Biochemist: The target is a YceI family protein from Acidobacteriota, possibly just one domain of it: MKRAMLLLSLLALPVCASPTRYYVKPVYTSIRFSIVKWGVLKEEGIFRDFDGTLIYDPAHPEGSQIDVVAKTASLDTKNSARDQTVIGEDFLDAARYPTLEFHSTAVDHNFVTGNLTIHGTTRSVRFPVTSLGVHEIASIGKMAGFETTFTINRRDFGVLGSRWGAVPGVLSDNVELHITIGAITRP

The starting binder is a nanobody of 118 residues: QVQLVESGGGLVQAGGSLRLSCAASRSIADAYVIGWYRQAPGKQRELVADITFLGSTFYADSVKGRFTIARDNAKNTAYLQMNSLKPEDTAVYYCNAYGPFREEVDLWGQGTQVTVSS

Predicted structure:
């Protein structure tokens, strides 16, 4: 009799959850890239200026939406001459294409698919994502953490590097992206 | 200093419509997100809707299909069109401009009262 009454109380109404708006925080977020030079040298950089939002429900990630924008000219490789070259017309051409953008089209527990715009060209990309969890933090609200590493081919975006044609073996076509996102609710 | 001023609130019967406006005294074109929050008596402030600079929108479940947010960056103004209003929508509505590039802009208006009678 006592066990049956306890089991009945465990059949209480299901908990309903809904997606919530999260705001990407630059201080908790890193948009990093790397490229191989001369086949042996890894060159790295970041984008310093970006914004983003998420619609996210950790119980049902399929309803999620991810939108991120970065300023092309905020590129920083810790070398000002190189930075000017990479944001120049031979590469990213920040004067013509002032932003990089990502807008998700599908999300699940393990992958994000979406439209990535670089150099005025949009391509669909799919990449694995790791959720680092959601945690309530006093005086901030809920914080959600994510990380991903994936590769794109710069030629798919028209980022070719020279009018005279690419010199084979100088810069890899593949660019590796390393992204960590910290996002908060704003109650 | 930039200020936000809400307008368009008032008393309306259930099923009616209102359009809220949020005007900035100076440019908010750099604000990434403009949002509408509301606070009913005895309740916590809640996000109703927001819109990013690029036009991405979010709506609370309680208002989906009834409310529409828009922004006009050239006029430094955001709008909340509220249709099919219910008594439960009665609250003070606040505009917020939030721009977290590396400089966190976080500006609030004074609020406008919306009262929906049954």
């Amino acid at each position: 009799m006592k066990r049956a009454m306890l089991l009945l109380s465990l059949l209480a109404l299901p908990v309903c959850a809904s997606p919530t708006r999260y705001y990407v925080k630059p201080v908790y977020t890193s948009i990093r890239f790397s490229i191989v030079k001369w086949g042996v040298l890894k060159e790295e950089g970041i984008f310093r200026d970006f914004d983003g939002t998420l619609i996210y429900d950790p119980a049902h990630p399929e309803g999620s939406q991810i939108d991120v924008v970065a300023k092309t000219a905020s590129l920083d490789t810790k070398n000002s001459a190189r930075d000017q070259t990479v944001i120049g017309e031979d590469f990213l051409d920040a004067a013509r294409y002032p932003t990089l953008e990502f807008h998700s089209t599908a999300v699940d527990h393990n992958f994000v698919t979406g439209n990535l715009t670089i150099h005025g060209t949009t391509r669909s990309v799919r990449f694995p994502v790791t959720s680092l969890g959601v945690h309530e933090i006093a005086s901030i609200g809920k914080m959600a953490g994510f990380e991903t590493t994936f590769t794109i081919n710069r030629r798919d975006f028209g980022v070719l590097g020279s009018r005279w044609g690419a010199v084979p073996g100088v810069l890899s076509d593949n660019v590796e992206l390393h992204i960590t996102i910290g996002a908060i609710t704003r109650p | 200093q930039v200020q936000l001023v809400e307008s368009g609130g008032g008393l309306v019967q259930a099923g009616g419509s209102l359009r809220l406006s949020c005007a900035a005294s100076r440019s908010i074109a750099d604000a990434y997100v403009i949002g509408w929050y509301r606070q009913a008596p005895g309740k916590q402030r809640e996000l109703v809707a927001d819109i990013t600079f690029l036009g991405s929108t979010f709506y609370a479940d309680s208002v989906k299909g009834r409310f529409t947010i828009a922004r006009d960056n050239a006029k430094n103004t955001a709008y909340l069109q509220m249709n099919s209003l219910k008594p439960e929508d009665t609250a003070v509505y606040y505009c917020n401009a939030y721009g977290p590039f590396r400089e966190e802009v976080d500006l609030w208006g004074q609020g406008t009262q919306v009262t929906v009678s049954s």

Where do they meet?

Structural biologist: Mainly on the target's strands, around R21, Y23, F50 to T53, I55 and D67 to V69, with target loop residues such as K25, D49 and R186 alongside. Numbering runs sequentially along each chain, without an antibody scheme. Every structure and outcome here is a computed prediction, not a lab measurement.

Biochemist: Binder F58, in CDR2, rests against target T20, R21 and I55. Does the F58V mutant bind better or worse than the starting design?

Structural biologist: Worse; predicted binding drops, so the start remains the running best. Valine reaches only target I55, and binder D50 loses its hydrogen bond to target Y23. Valine is probably too small to cover this patch.

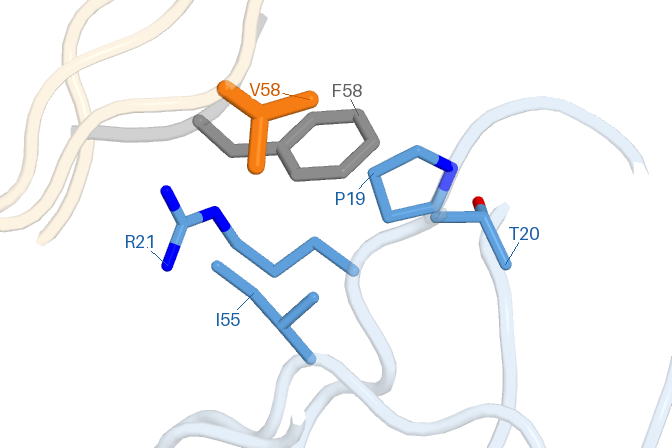
F58V with target P19, T20, R21 and I55, showing the old side chain in gray, the new in orange and target residues in blue. The close-ups each come from a single predicted structure, whose polar contacts are dashed; the discussion ignores those that don't recur across predictions.

Biochemist: Binder G99, in CDR3, just grazes target D51. Does G99I leave the target bound more firmly?

Structural biologist: No, far less firmly in the prediction, with no reliable pose. The loop may need glycine's small size or flexibility.

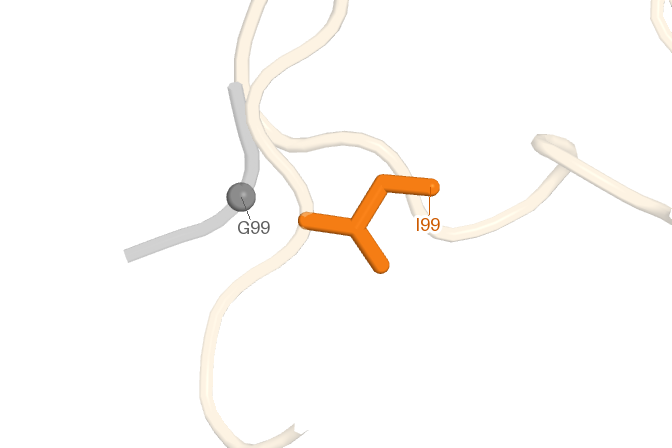
G99I laid onto the earlier pose, with no target residue near enough to draw.

Biochemist: In CDR1, binder V33 sits against target Y23. Would V33M bind less well?

Structural biologist: Yes, it is expected to bind much less well, and it cannot be placed with confidence. The longer methionine may not fit where valine does.

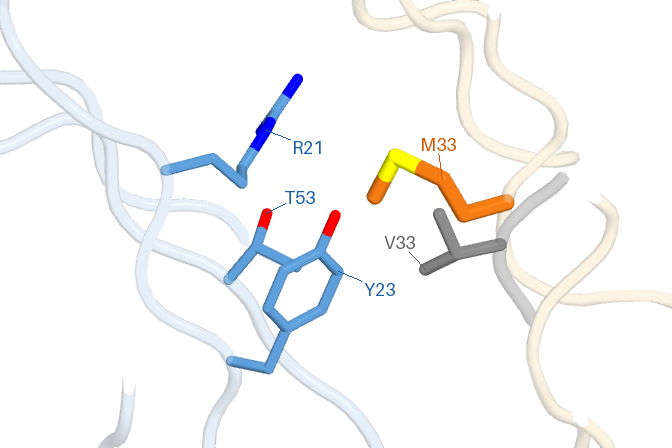
V33M with target R21, Y23 and T53.

Biochemist: Binder T52, in CDR2, brushes target R21 and T53. What do you anticipate from T52S?

Structural biologist: A predicted improvement, making this the running best. Serine hydrogen-bonds to target D67, and binder F53 gains contact with target D67 and V69, although the bond from binder D50 to target Y23 goes. Removing a methyl group may let the loop settle toward D67.

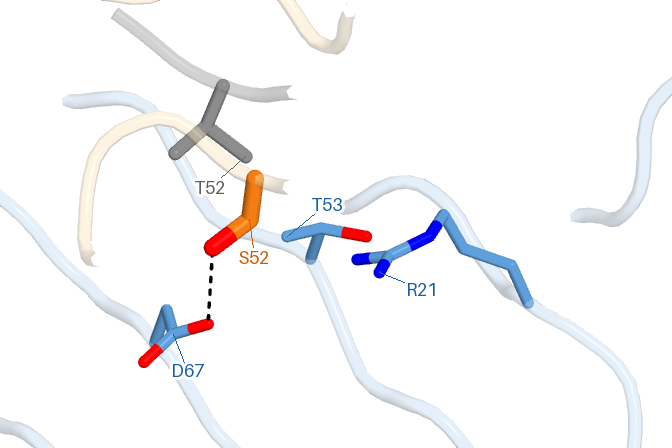
T52S with target R21, T53 and D67.

Biochemist: Binder N96, in CDR3, hydrogen-bonds to target R186. Which way does N96G push binding?

Structural biologist: Sharply downward, as computed, and no dependable pose emerges. Glycine has no side chain to make that bond and might also loosen the base of the loop.

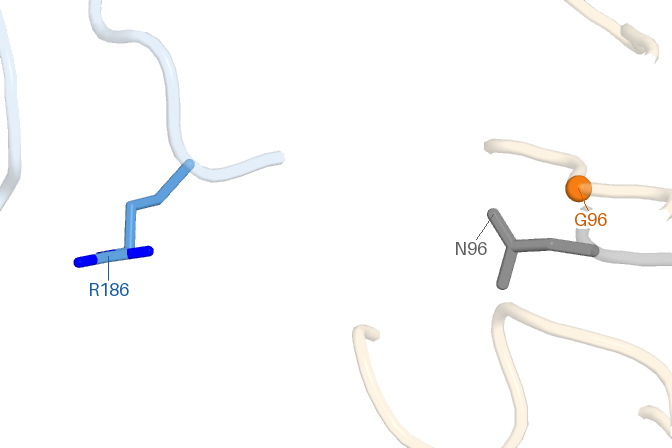
N96G with target R186.

Biochemist: Also in CDR3, binder F101 lies against target D51 and bonds to it through its own backbone. Is F101H better or worse?

Structural biologist: Worse, by prediction. Histidine keeps the backbone bond but leans on target P26, while binder Y37 loses its hydrogen bond to target R186. A smaller, more polar ring may cover this surface less well.

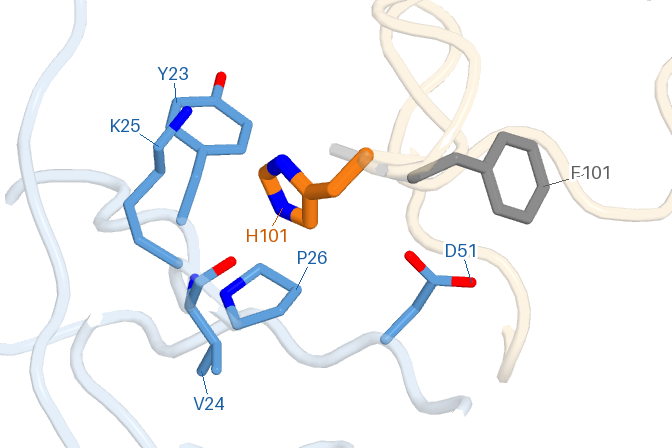
F101H with target Y23, V24, K25, P26 and D51.

Biochemist: In CDR2, binder L54 contacts target D67, and binder T57 skims target R21 and I55. Does L54R+T57E hold the target more firmly?

Structural biologist: No, the modelled hold is far weaker. The arginine makes a salt bridge to target E101 and a hydrogen bond to target H103, while the glutamate stays marginal. However, binder S52 and Y37 lose their bonds to target D67 and R186, respectively. Those losses may outweigh the gains, but neither swap can be blamed alone.

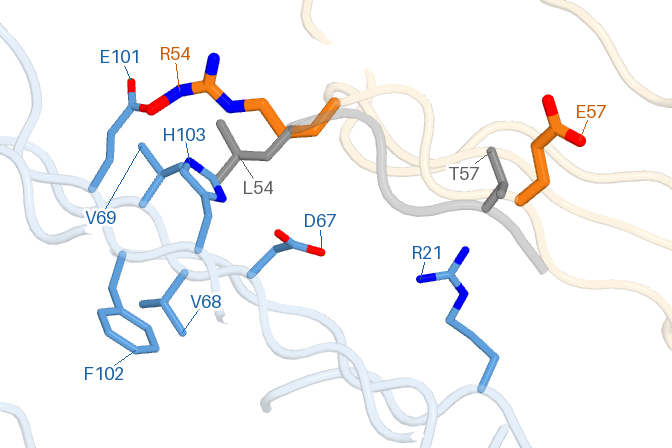
L54R+T57E with target R21, D67, V69, E101 and H103.

Biochemist: Binder F53, in CDR2, covers target D51, G52, T53, D67 and V69, and binder Y98, in CDR3, meets target Y23 and R186. Would F53R+Y98F bind less well?

Structural biologist: Yes, far less well in the prediction, which yields no trustworthy pose. The cause could be a charge replacing a broad aromatic contact, the missing tyrosine hydroxyl, or both.

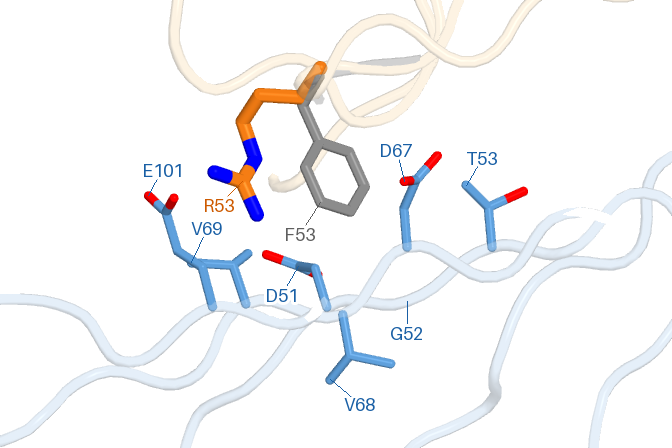
F53R laid onto the earlier pose, with target D51, G52, T53, D67 and V69.

Biochemist: Within CDR2, binder D50 forms a salt bridge with target R21, and binder F58 now touches target P19 and I55. What would you expect of D50N+F58Y?

Structural biologist: A steep predicted decline, with the binder's placement uncertain. Asparagine gives up the charge that pairs with target R21, and tyrosine adds a hydroxyl near nonpolar residues. Either could be responsible.

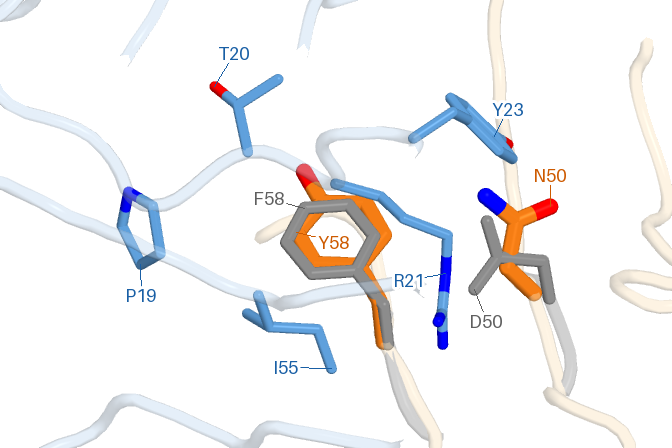
D50N+F58Y laid onto the earlier pose, with target P19, T20, R21, Y23 and I55.

Biochemist: Binder R102, in CDR3, has a salt bridge to target D49 and a hydrogen bond to the backbone of target R48. Where does R102D send binding?

Structural biologist: Far downward, as modelled, leaving no convincing pose. Reversing the charge probably turns attraction to D49 into repulsion.

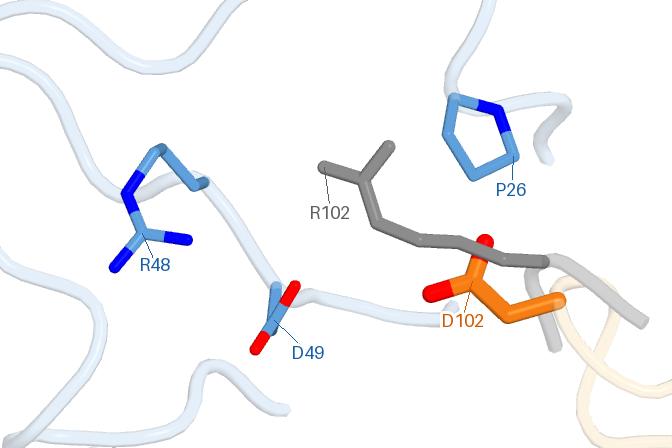
R102D with target P26, R48 and D49.

Biochemist: Binder Y32, in CDR1, currently has no consistent contact, while binder E104, in CDR3, forms a salt bridge with target K25. If I order Y32F+E104G, should I expect better or worse binding?

Structural biologist: Better; predicted binding improves, and both swaps join T52S in the running best. Phenylalanine spreads over target D51, G52, T53 and V69, while glycine makes no lasting contact. Binder D50 regains its bond to target Y23, though binder S52 and Y37 lose their hydrogen bonds. Shedding the hydroxyl may help the ring lie on the strands, but the two swaps' effects cannot be separated.

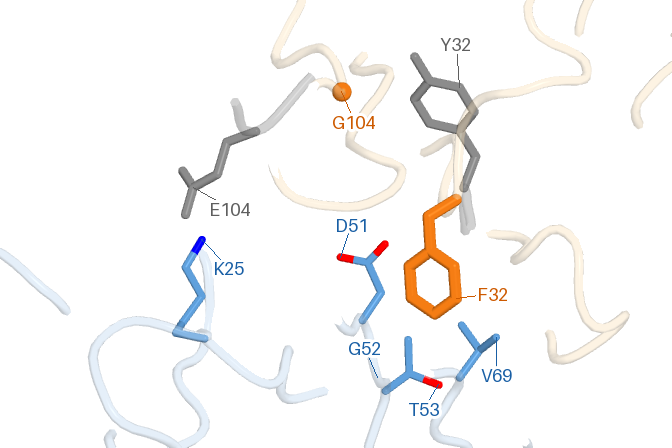
Y32F+E104G with target K25, D51, G52, T53 and V69.

Biochemist: That leaves binder F53 without a regular partner. Does F53I give a firmer hold?

Structural biologist: No, the computed hold is looser. Isoleucine only grazes target V69. Binder S52 recovers its bond to target D67, but binder D50 and S56 lose theirs to target Y23 and R21. The ring may support the shape of CDR2 indirectly.

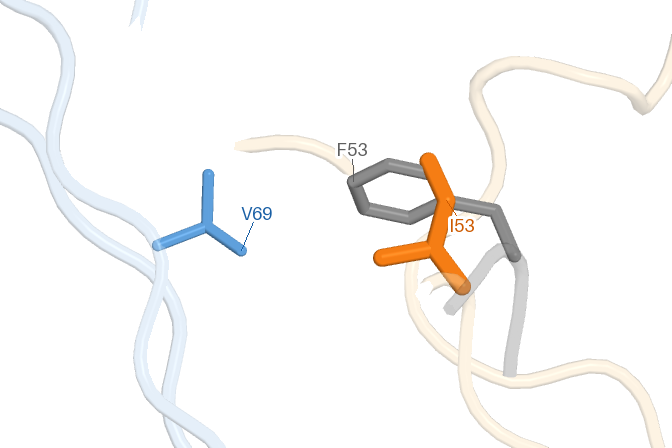
F53I with target V69.

Biochemist: Binder V33 still meets target Y23, and binder S56, in CDR2, hydrogen-bonds to target R21. Would V33P+S56R bind less well?

Structural biologist: Yes, much less well by prediction, and the pose shifts. Proline touches target R21, while arginine contacts target Q65, forms a salt bridge with target D67 and bonds to the backbone of target S104. Binder D50 loses its bond to target Y23, and binder F58 leaves target R21. Either swap might displace the binder at a cost the new contacts cannot repay.

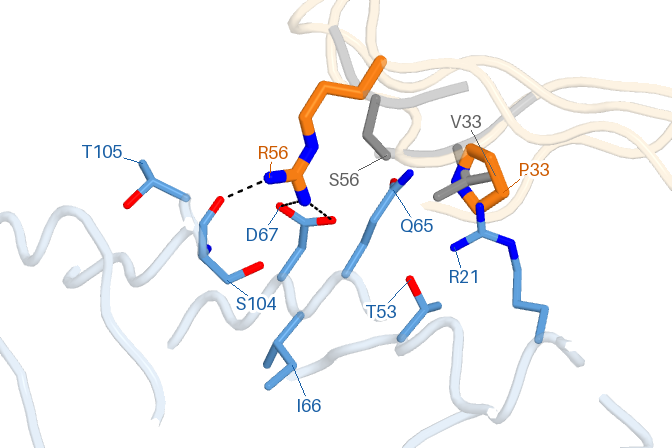
V33P+S56R with target R21, Q65, D67 and S104, the old binder laid onto the new pose.

Biochemist: Binder P100, in CDR3, makes glancing contact with target D51. What do you anticipate from P100N?

Structural biologist: A computed improvement, carried into the running best. Asparagine nestles against target P26 and D51, hydrogen-bonds to the backbone of target V24, and bonds to D51 through both side chain and backbone. Binder F101 gives up its backbone bond to D51, while binder Y37 regains target R186. The likely advantage is that asparagine can donate hydrogen bonds, which proline cannot.

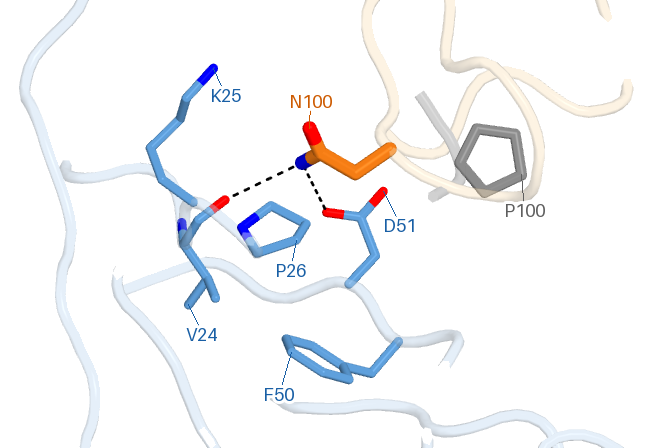
P100N with target V24, K25, P26, F50 and D51, the old binder laid onto the new pose.

Biochemist: Binder S56 now hydrogen-bonds to target D67, and binder N96 to target R186. In which direction does S56D+N96R move binding?

Structural biologist: Downward, in the prediction. Aspartate gains a salt bridge to target R21 but sits beside the like charge of target D67. Arginine bonds to the backbone of target P187, and binder positions 37, 96 and 98 all let go of target R186. Repulsion at either site could explain it.

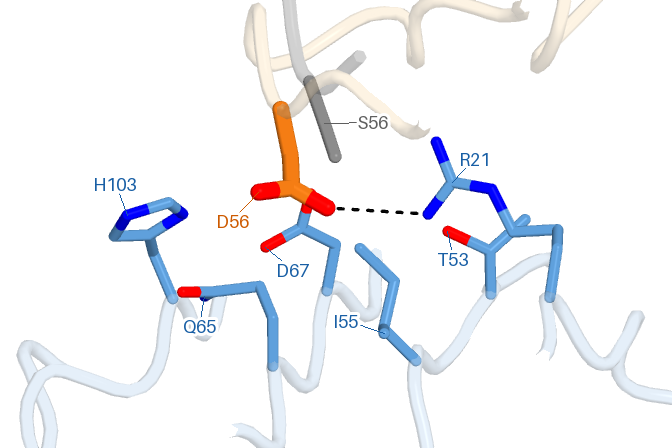
S56D with target R21, T53, I55, Q65 and D67.

Biochemist: Binder D50 pairs with target R21 and bonds to target Y23, while binder F58 covers target T20, R21 and I55. Is D50Y+F58E better or worse?

Structural biologist: Far worse as modelled, with no credible pose. Losing a salt bridge and an aromatic contact together probably undermines the grip around R21, though each swap's share is unknown.

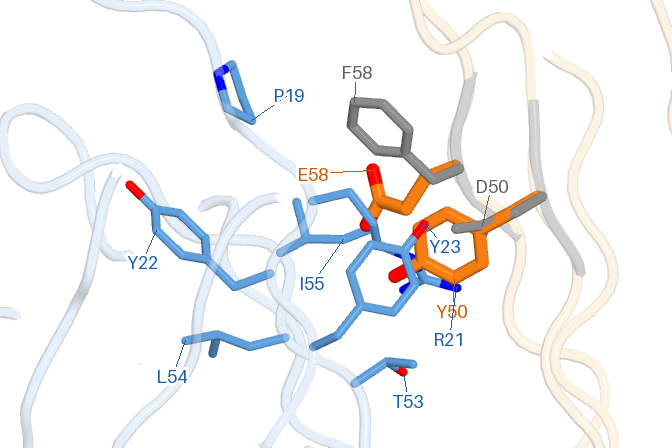
D50Y+F58E laid onto the earlier pose, with target P19, R21, Y23, T53 and I55.

Biochemist: Binder F58 has those same partners, and binder D106, in CDR3, forms a salt bridge with target R186. Does F58D+D106V bind more firmly?

Structural biologist: No, it is predicted to bind far less firmly, and its position is unresolved. A short acid probably cannot replace the ring, and valine cannot pair with arginine's charge. Either loss might suffice.

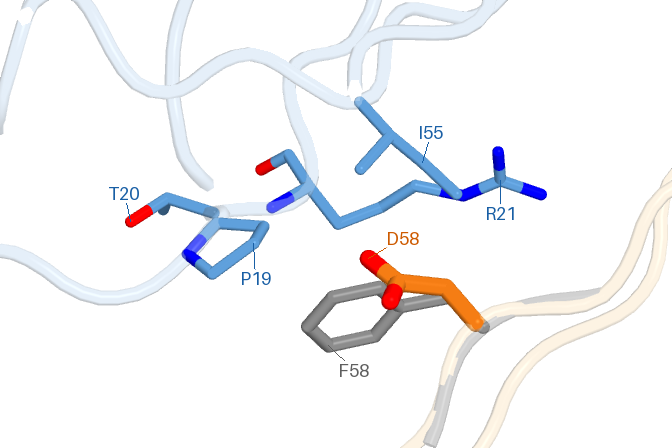
F58D laid onto the earlier pose, with target P19, T20, R21 and I55.

Biochemist: Binder A29, in CDR1, has no persistent contact, and binder T57 only brushes target R21 and I55. Would A29S+T57I bind less well?

Structural biologist: No, it is expected to bind better, and it becomes the running best. Serine still has no regular partner and isoleucine remains marginal, though binder L54 gains contact with target D67. The contacts do not really explain the gain or show which swap matters.

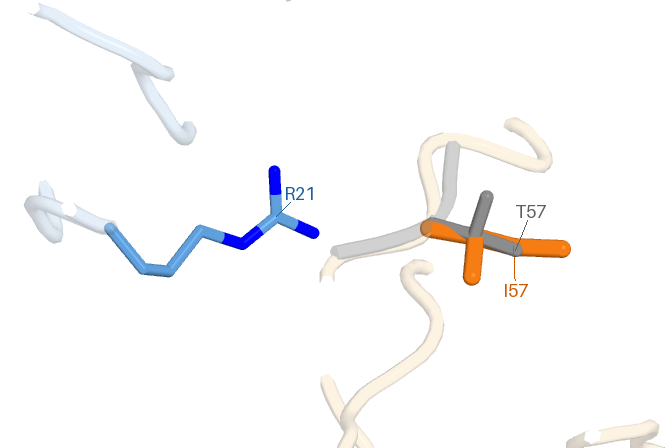
T57I with target R21.

Biochemist: Which design comes out best overall?

Structural biologist: The one carrying A29S+Y32F+T52S+T57I+P100N+E104G. It has a confidently modelled interface and is predicted to bind far better than the start: QVQLVESGGGLVQAGGSLRLSCAASRSISDAFVIGWYRQAPGKQRELVADISFLGSIFYADSVKGRFTIARDNAKNTAYLQMNSLKPEDTAVYYCNAYGNFREGVDLWGQGTQVTVSS

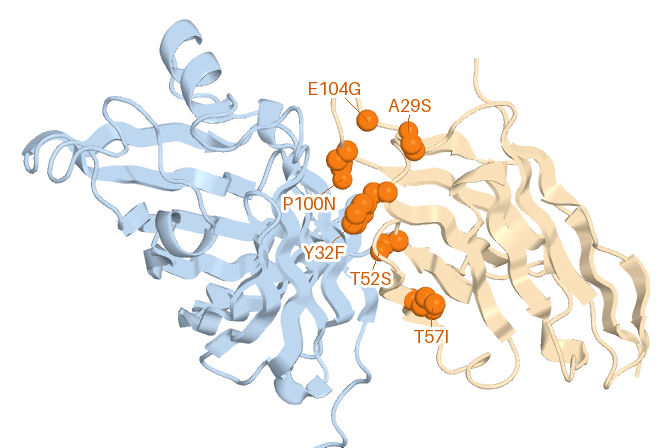
The whole final complex, with the target in pale blue, the binder in pale orange and side chains that differ from the start as orange spheres.

Biochemist: So what does this target want from a binder?

Structural biologist: The predictions favor a hold on the target's R21 and R186, with close coverage of the strands. Around R21, that means an acid at binder position 50, phenylalanine at 58 and a small polar residue at 56. Around R186, it means an acid at binder 106, hydrogen-bonding side chains at 37 and 96, and tyrosine at 98.

Near target D51, they favor phenylalanines at binder 32 and 101 and a hydrogen-bonding asparagine at 100, with arginine at 102 beside target D49. They also prefer compact binder residues at V33, S52 and G99, and keeping the ring of F53. The preferences at binder 32, 50, 56, 98 and 106 rest on contacts and paired swaps, and that at 37 on contacts alone.

They argue against adding bulk at binder 33 or 99, shrinking the rings at 58 or 101, and putting acids beside target D49 or D67. They also give no reason to chase a new salt bridge at the expense of established contacts.